User: How does an antibody grip a mostly helical surface where small alanines and valines lie among charged side chains? There is little to bury, and polar groups need partners to replace the water they lose. The target is a heavy-metal-associated domain-containing protein from Pseudomonadota.

Target sequence: MRRRQMQLRLKIDGMHCGGCSRSVQNVLSKVANVDSANVDLATGQAIVTAADTVDAAALIAAVEDAGYDASVLPSQ

Starting antibody Fv: VH: EVQLQQSGPELVKPGASVKVSCKASGYDFTSGGMYWVKQNHGESLEWIAYIVPREDLSFYNQKFQGKATVTLDKSSSTAFMHLNSLTSEDSAVYYCARKEKYSTFWGQGTLVTVSA VL: QAVVTQESALTTSPGETVTLTCRSSTGAVTTSDVVNWVQEKPDHLFSGLIGVTSNRGPGVPARFSGSLTGDKAVLTITGAQTEDEAIYFCALYYRGHRVFGGGTKLTVL

Structure prediction before any mutation:
Amino acid sequence: MRRRQMQLRLKIDGMHCGGCSRSVQNVLSKVANVDSANVDLATGQAIVTAADTVDAAALIAAVEDAGYDASVLPSQ
Amino acid sequence: EVQLQQSGPELVKPGASVKVSCKASGYDFTSGGMYWVKQNHGESLEWIAYIVPREDLSFYNQKFQGKATVTLDKSSSTAFMHLNSLTSEDSAVYYCARKEKYSTFWGQGTLVTVSA
Amino acid sequence: QAVVTQESALTTSPGETVTLTCRSSTGAVTTSDVVNWVQEKPDHLFSGLIGVTSNRGPGVPARFSGSLTGDKAVLTITGAQTEDEAIYFCALYYRGHRVFGGGTKLTVL
Repeated sequence: MRRRQMQLRLKIDGMHCGGCSRSVQNVLSKVANVDSANVDLATGQAIVTAADTVDAAALIAAVEDAGYDASVLPSQ
Repeated sequence: EVQLQQSGPELVKPGASVKVSCKASGYDFTSGGMYWVKQNHGESLEWIAYIVPREDLSFYNQKFQGKATVTLDKSSSTAFMHLNSLTSEDSAVYYCARKEKYSTFWGQGTLVTVSA
Repeated sequence: QAVVTQESALTTSPGETVTLTCRSSTGAVTTSDVVNWVQEKPDHLFSGLIGVTSNRGPGVPARFSGSLTGDKAVLTITGAQTEDEAIYFCALYYRGHRVFGGGTKLTVL
């Protein structure tokens, strides 16, 4: 059975260095139903590729737990 | 200063429901998320749910799905947790806690006692 | 499933340095576990102490420090005081969840 995927975009505030973006990438990648997370320090955004069952609140919680602010950007 | 004021103790019968409130002050209610936590008789802690006021989203510990429902009222800066179908295993102290960058601020706890 | 293990009880004296540990059943504790430490004083009074492994929260006395040592997270109280008598919980991030340890009861005599 094929797993349905989607992408979510997050705006992340408070990242200042490569270590910051790597930390955010690590916590996002560990959330249930996430396949990958790519964090772009320059834009302050993350692209999360996940099952369509992924919980957006869990993504925000992970980023906030790591010490940064997050919000979900509108889907494209 | 950040303050979280919870509703008072509840003594209820099995099968009933309770609604615990958590009123926030001293910060922008939508600036960060809030935990709900259960403290069991053995003093162990379990997180129940996370609520994101800015996005009006919530995320539950699977153990509490169907048992707990978290909601919020932005106009009063208040979060709520509803517990349904109560049993003696639900007797505990329940907390709300606001996540800050390097710390958490906790409510004073709400004792829920389920007694036949 | 992640199990977080702490000492159940420790005793120290005023002025002594004491260390509390926090271990994970899933492996070594790293910065990716986003360790938090919280203090519970009598009558269910909870206060956040340390977030993101080593960062003190606002108003937290400098005698409290968090670190990673070996495979564990460690809370160190340098120069313990009688008011530090409390229960200390660590919490780790695990797959979108916050997993608490069982808590360490610290007695200061």

Model: It takes a balance of close fit and polar pairing. Every structure and binding effect here is computed, not measured. H: and L: mark the antibody's heavy and light chains, each numbered sequentially, and unprefixed residues belong to the target. Each variant is compared with the reference, the best design so far.

User: What happens with H:glutamate 55 to valine and L:valine 34 to phenylalanine?

Model: Predicted affinity falls. In the starting design, H:Glu55 lies against Ile60 and Ser71 and hydrogen-bonds to the Val72 backbone, while L:Val34 touches Asp65. Valine's side chain cannot make that bond, and phenylalanine may crowd the helix, but the variant has no reliable pose to confirm either idea.

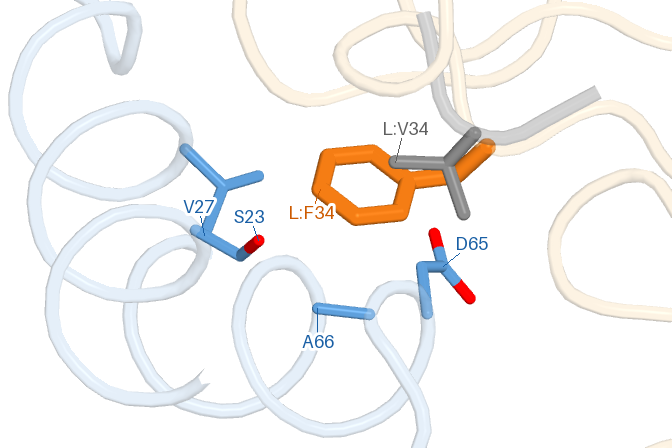
L:valine 34 to phenylalanine near Val27, Asp65 and Ala66, with the old side chain gray, the new one orange and the target's residues blue. The close-ups each come from a single predicted structure, whose polar contacts are dashed; the description keeps to bonds found in a majority of the models.

User: And H:tyrosine 50 to tryptophan, H:phenylalanine 59 to proline and L:serine 32 to arginine?

Model: Computed binding goes down sharply. The new arrangement is uncertain, but tryptophan lacks the hydroxyl that H:Tyr50 can offer Glu64. Proline may distort the strand facing Ala57 and Ala58, and arginine adds positive charge where L:Ser32 meets Lys30.

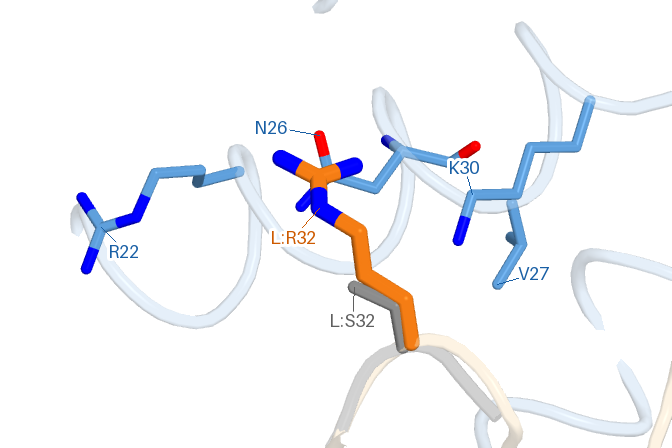
L:serine 32 to arginine, overlaid on the earlier pose, near Arg22, Asn26 and Lys30.

User: What about H:serine 58 to leucine, L:arginine 95 to glutamine and L:arginine 98 to glycine?

Model: This variant underperforms in silico. H:Ser58 and L:Arg95 only graze the target, whereas L:Arg98 forms a salt bridge with Asp65. Removing that charge pair is the likeliest cost, though no trustworthy pose emerges.

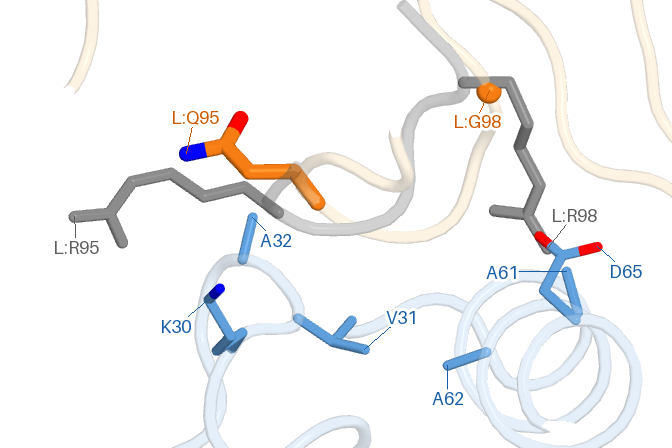
L:arginine 95 to glutamine and L:arginine 98 to glycine, with Lys30, Ala32 and Asp65.

User: How do H:phenylalanine 59 to valine and L:valine 34 to proline fare?

Model: Predicted affinity rises substantially, and this becomes the reference. H:Val59 meets Asp55, Ala57 and Ala58 just as the larger ring does. L:Pro34, in CDR-L1, keeps the Asp65 contact and adds Val27 and Ala66.

Nearby, L:Ser32 gains a hydrogen bond to Asn26, L:Asp33 a salt bridge with Lys30, and L:Tyr93 a hydrogen bond to the Ala58 backbone. Proline restricts backbone motion and may hold its loop in a suitable shape, but the two edits share the credit.

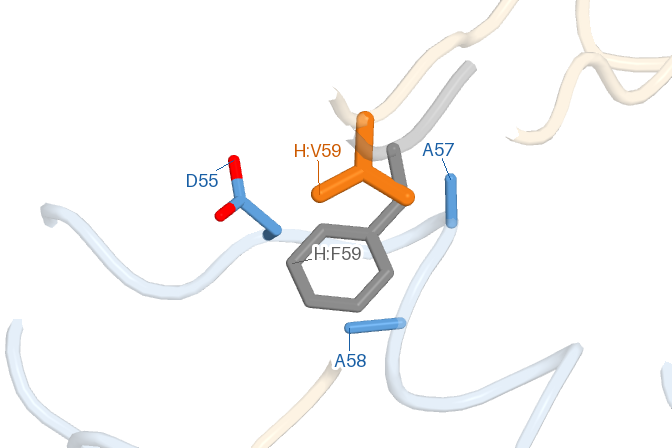
H:phenylalanine 59 to valine beside Asp55, Ala57 and Ala58.

User: What does L:valine 52 to alanine do by itself?

Model: It is expected to enhance affinity, so it is carried forward. Both side chains rest on Ala66 from CDR-L2, and H:Lys99 gains contact with Glu64. Trimming the branched side chain perhaps lets the antibody settle closer.

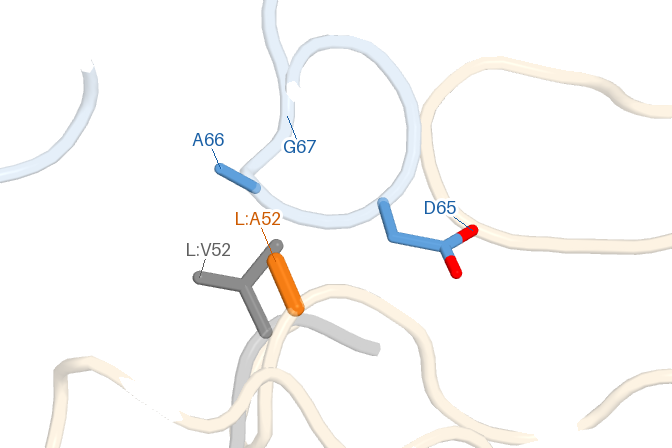
L:valine 52 to alanine near Asp65, Ala66 and Gly67.

User: Take H:glycine 32 to alanine, H:leucine 57 to serine and L:tyrosine 93 to tryptophan.

Model: Computed binding goes up, and all three enter the reference. H:Ser57 gives up leucine's contact with Ala56 but hydrogen-bonds to the Ala57 backbone. L:Trp93 loses tyrosine's hydrogen bond yet covers Ala58 as well as Ala61 and Ala62, a plausible match of broad ring to small methyl groups. H:Ala32, like the glycine, has no lasting target contact.

Elsewhere, H:Tyr102 reaches Gly67, while H:Glu55 leaves Ser71, H:Val59 leaves Asp55 and H:Lys99 leaves Asp65. No single edit can be credited.

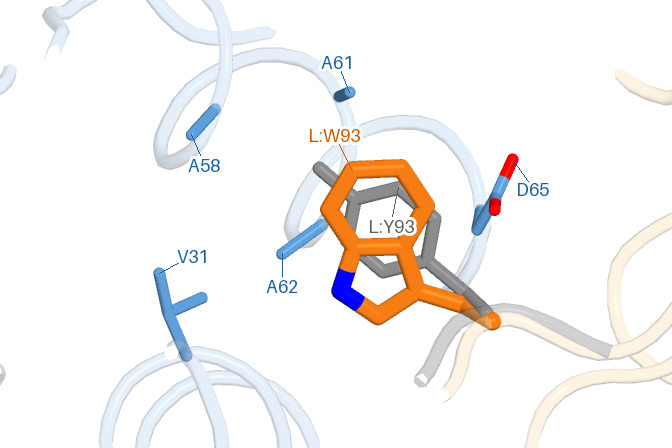
L:tyrosine 93 to tryptophan with Ala58, Ala61 and Ala62.

User: And L:proline 34 to arginine with L:tryptophan 93 to serine?

Model: The pair is predicted to impair binding severely. The pose is unresolved, but serine is presumably too small to cover the alanines under L:Trp93. Arginine also puts a long, charged chain where compact L:Pro34 fits against Val27 and Ala66.

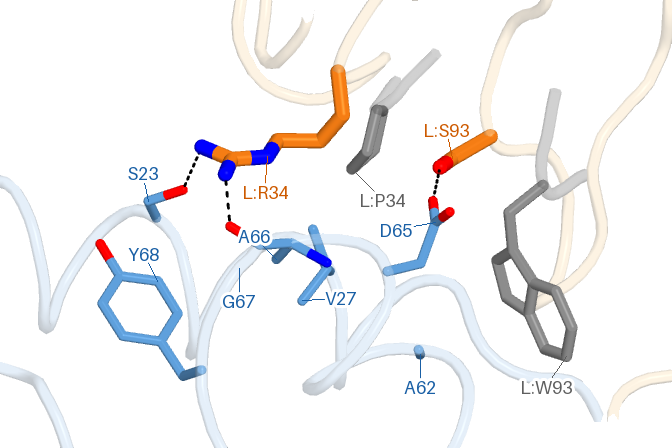
L:proline 34 to arginine and L:tryptophan 93 to serine, with Val27, Ala62, Asp65 and Ala66.

User: What comes of H:glutamate 55 to phenylalanine and H:serine 57 to leucine?

Model: Predicted affinity falls. H:Phe55 touches Ile60, Ser71 and Val72, and H:Leu57 regains Ala56, but the hydrogen bonds to the Val72 and Ala57 backbones disappear. Extra nonpolar contact apparently does not repay their loss.

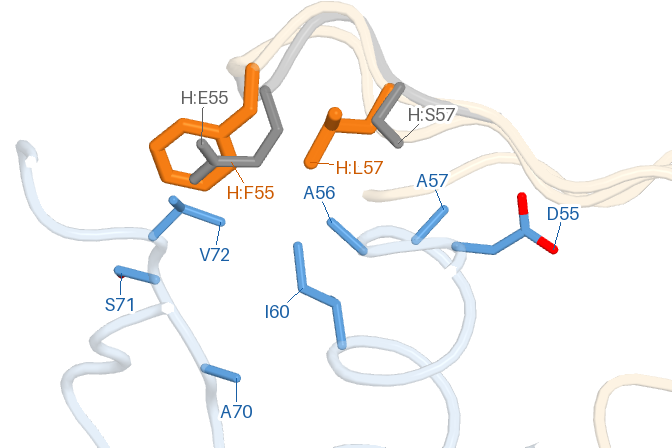
H:glutamate 55 to phenylalanine and H:serine 57 to leucine, with Ala56, Ala57, Ile60 and Val72.

User: How about H:glutamate 55 to aspartate and H:tyrosine 102 to serine?

Model: Computed binding drops steeply. H:Asp55 keeps the Val72 hydrogen bond but, being shorter, misses Ile60. H:Ser102 loses the tyrosine's hold on Gly67, and H:Ser57 parts from Ala57. Keeping the acid is not enough here, so reach may matter at either edited position.

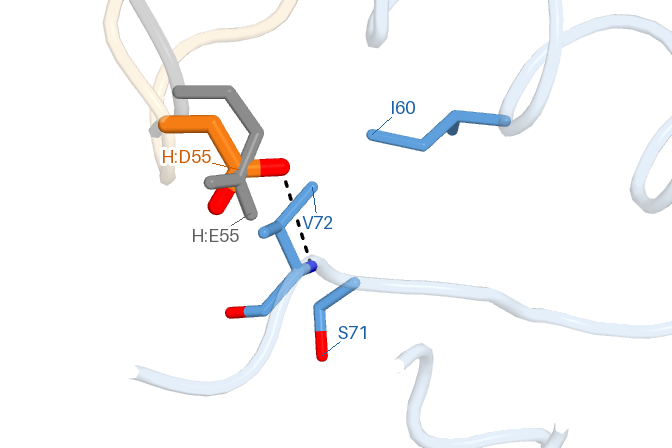
H:glutamate 55 to aspartate near Ile60, Ser71 and Val72.

User: What of L:proline 34 to tryptophan and L:arginine 95 to asparagine?

Model: They are expected to reduce affinity greatly. L:Trp34 adds Asn26 and Lys30 to proline's contacts, and L:Asn95 loses the arginine's marginal ones. L:Trp93 gains Val31 and a hydrogen bond to Asp65 but leaves Ala58. The salt bridge from L:Asp33 to Lys30 breaks, and L:Ala52 comes off Ala66. The bulky ring seems to gain its contacts by displacing its neighbours.

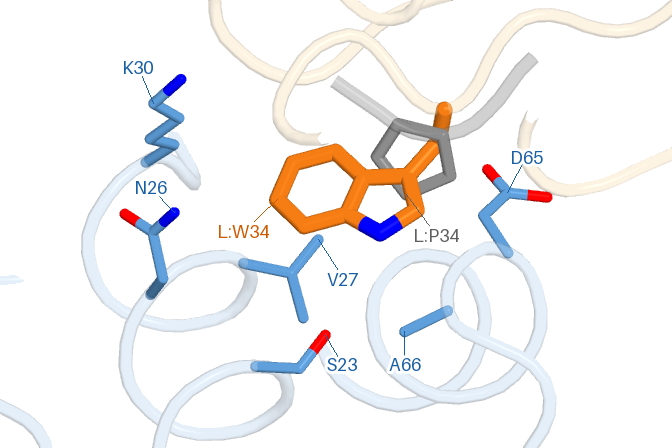
L:proline 34 to tryptophan among Asn26, Val27, Lys30, Asp65 and Ala66.

User: And H:glutamate 55 to glycine with H:tyrosine 102 to leucine?

Model: The variant underperforms in silico by a wide margin. H:Gly55 retains none of the hold on Ile60 and Val72, H:Leu102 only brushes Gly67, and H:Ser57 sits less snugly on Ala57. Glycine leaves the target backbone exposed at position 67, which may suit a flat ring better than a branched chain.

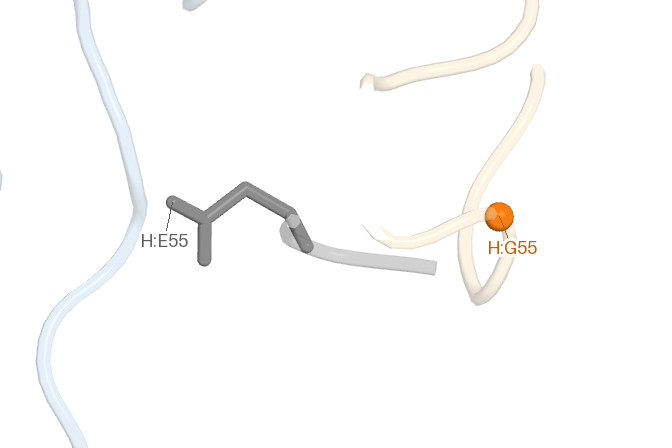
H:glutamate 55 to glycine, with the old binder overlaid on the new pose and no target residue near enough to draw.

User: What happens with L:threonine 30 to serine, L:aspartate 33 to serine and L:arginine 98 to alanine?

Model: Predicted affinity falls markedly. L:Thr30 only skims Lys30, but L:Asp33 and L:Arg98 form salt bridges with Lys30 and Asp65. Neutralizing both probably explains the drop, though the variant's placement is too uncertain to show it.

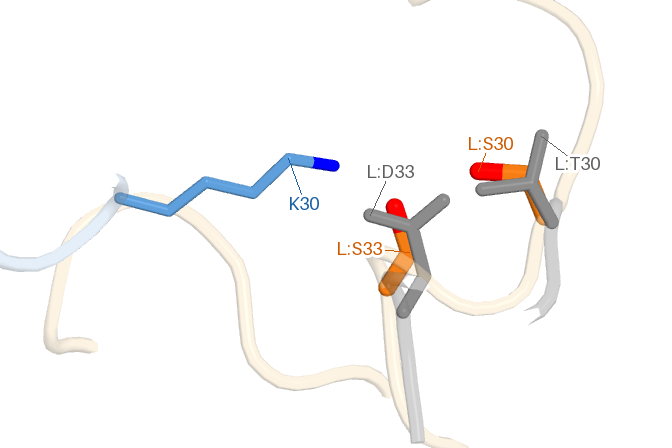
L:aspartate 33 to serine and L:threonine 30 to serine, overlaid on the earlier pose beside Lys30.

User: Consider H:glutamate 55 to isoleucine, L:tryptophan 93 to leucine and L:arginine 95 to glutamine.

Model: Computed binding goes down. H:Ile55 touches Ala56 and Val72 but loses Ile60 and the hydrogen bond. L:Leu93 covers only Ala62 of the alanine patch. L:Gln95 gains a backbone-to-backbone hydrogen bond with Ala32, which appears not to make up for those losses.

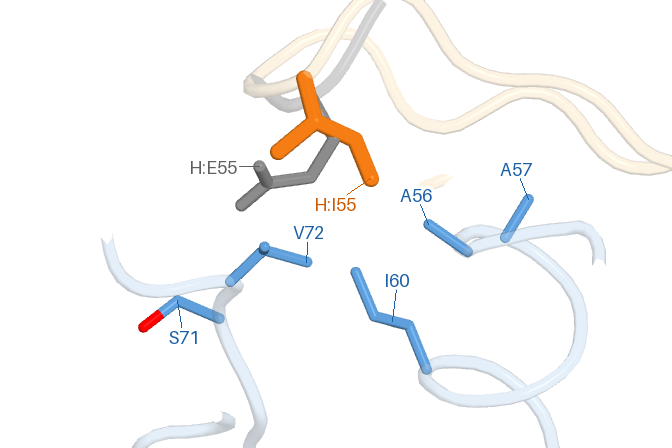
H:glutamate 55 to isoleucine near Ala56, Ile60 and Val72.

User: What about H:serine 57 to leucine, L:proline 34 to valine and L:tryptophan 93 to tyrosine?

Model: Restoring these starting residues is predicted to impair binding heavily. H:Leu57 trades the Ala57 hydrogen bond for contact with Ala56, L:Val34 misses Ala66, and L:Ser32 loses its bond to Asn26. L:Tyr93 leaves Ala58 but hydrogen-bonds to the Ala61 backbone and to Asp65, which H:Tyr35 also bonds. Such new bonds may be worth less than the fit they replace, since Asp65 already pairs with L:Arg98.

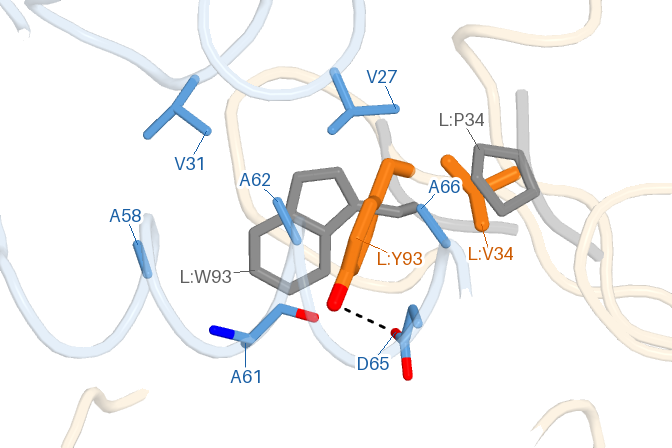
L:tryptophan 93 to tyrosine and L:proline 34 to valine, with Val27, Ala58, Ala61, Asp65 and Ala66.

User: And H:tyrosine 102 to threonine with L:alanine 52 to phenylalanine?

Model: Predicted affinity declines sharply. With no dependable pose, the reasons are tentative. Threonine removes the ring from Gly67, and phenylalanine adds bulk against Ala66, where even valine fares worse than alanine.

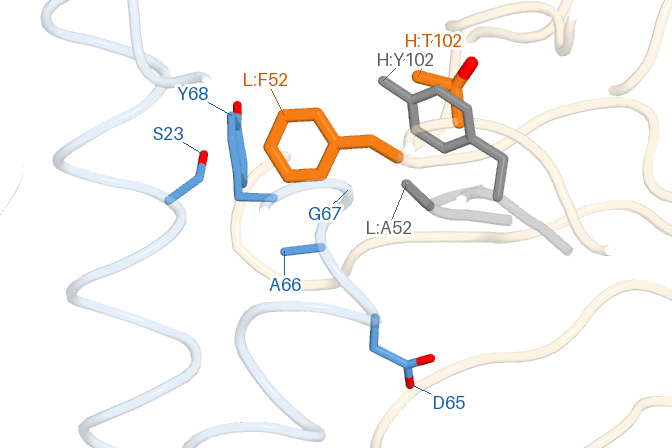
L:alanine 52 to phenylalanine and H:tyrosine 102 to threonine, with Ala66, Gly67 and Tyr68.

User: Which design comes out best overall?

Model: The sixth variant, which carries H:Ala32, H:Ser57, H:Val59, L:Pro34, L:Ala52 and L:Trp93. Its predicted binding is far better than the starting design's, and its interface is modelled with confidence.

Final sequence: VH: EVQLQQSGPELVKPGASVKVSCKASGYDFTSAGMYWVKQNHGESLEWIAYIVPREDSSVYNQKFQGKATVTLDKSSSTAFMHLNSLTSEDSAVYYCARKEKYSTFWGQGTLVTVSA VL: QAVVTQESALTTSPGETVTLTCRSSTGAVTTSDPVNWVQEKPDHLFSGLIGATSNRGPGVPARFSGSLTGDKAVLTITGAQTEDEAIYFCALWYRGHRVFGGGTKLTVL

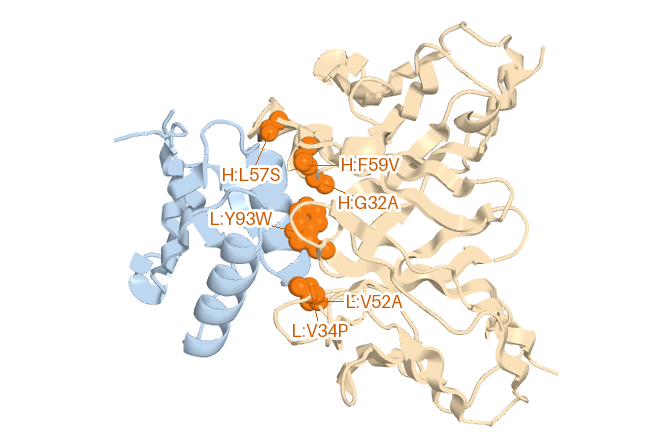
The whole final complex, with the target pale blue, the binder pale orange and side chains that differ from the start as orange spheres.

User: So what does this target want from a binder?

Model: The predictions favor close nonpolar cover of the helix running from Ala56 to Ala66, with side chains sized to each spot. That means broad L:Trp93 over Ala58, Ala61 and Ala62, modest H:Val52 and H:Val59 around Ala57, and compact L:Pro34 and L:Ala52 at Ala66. Just beyond, the ring of H:Tyr102 lies on Gly67.

They also favor specific polar partners: L:Asp33 for Lys30, L:Arg98 for Asp65, L:Ser32 for Asn26, H:Tyr50 for Glu64, H:Ser57 for the Ala57 backbone, and H:Glu55, long enough to reach both Ile60 and the Val72 backbone.

They argue against bulk at L:34 or L:52, smaller side chains at L:93 or H:102, replacing H:Glu55, and removing the salt bridges. Only the edit to L:Ala52 is tested alone, so the other preferences are inferred from combinations.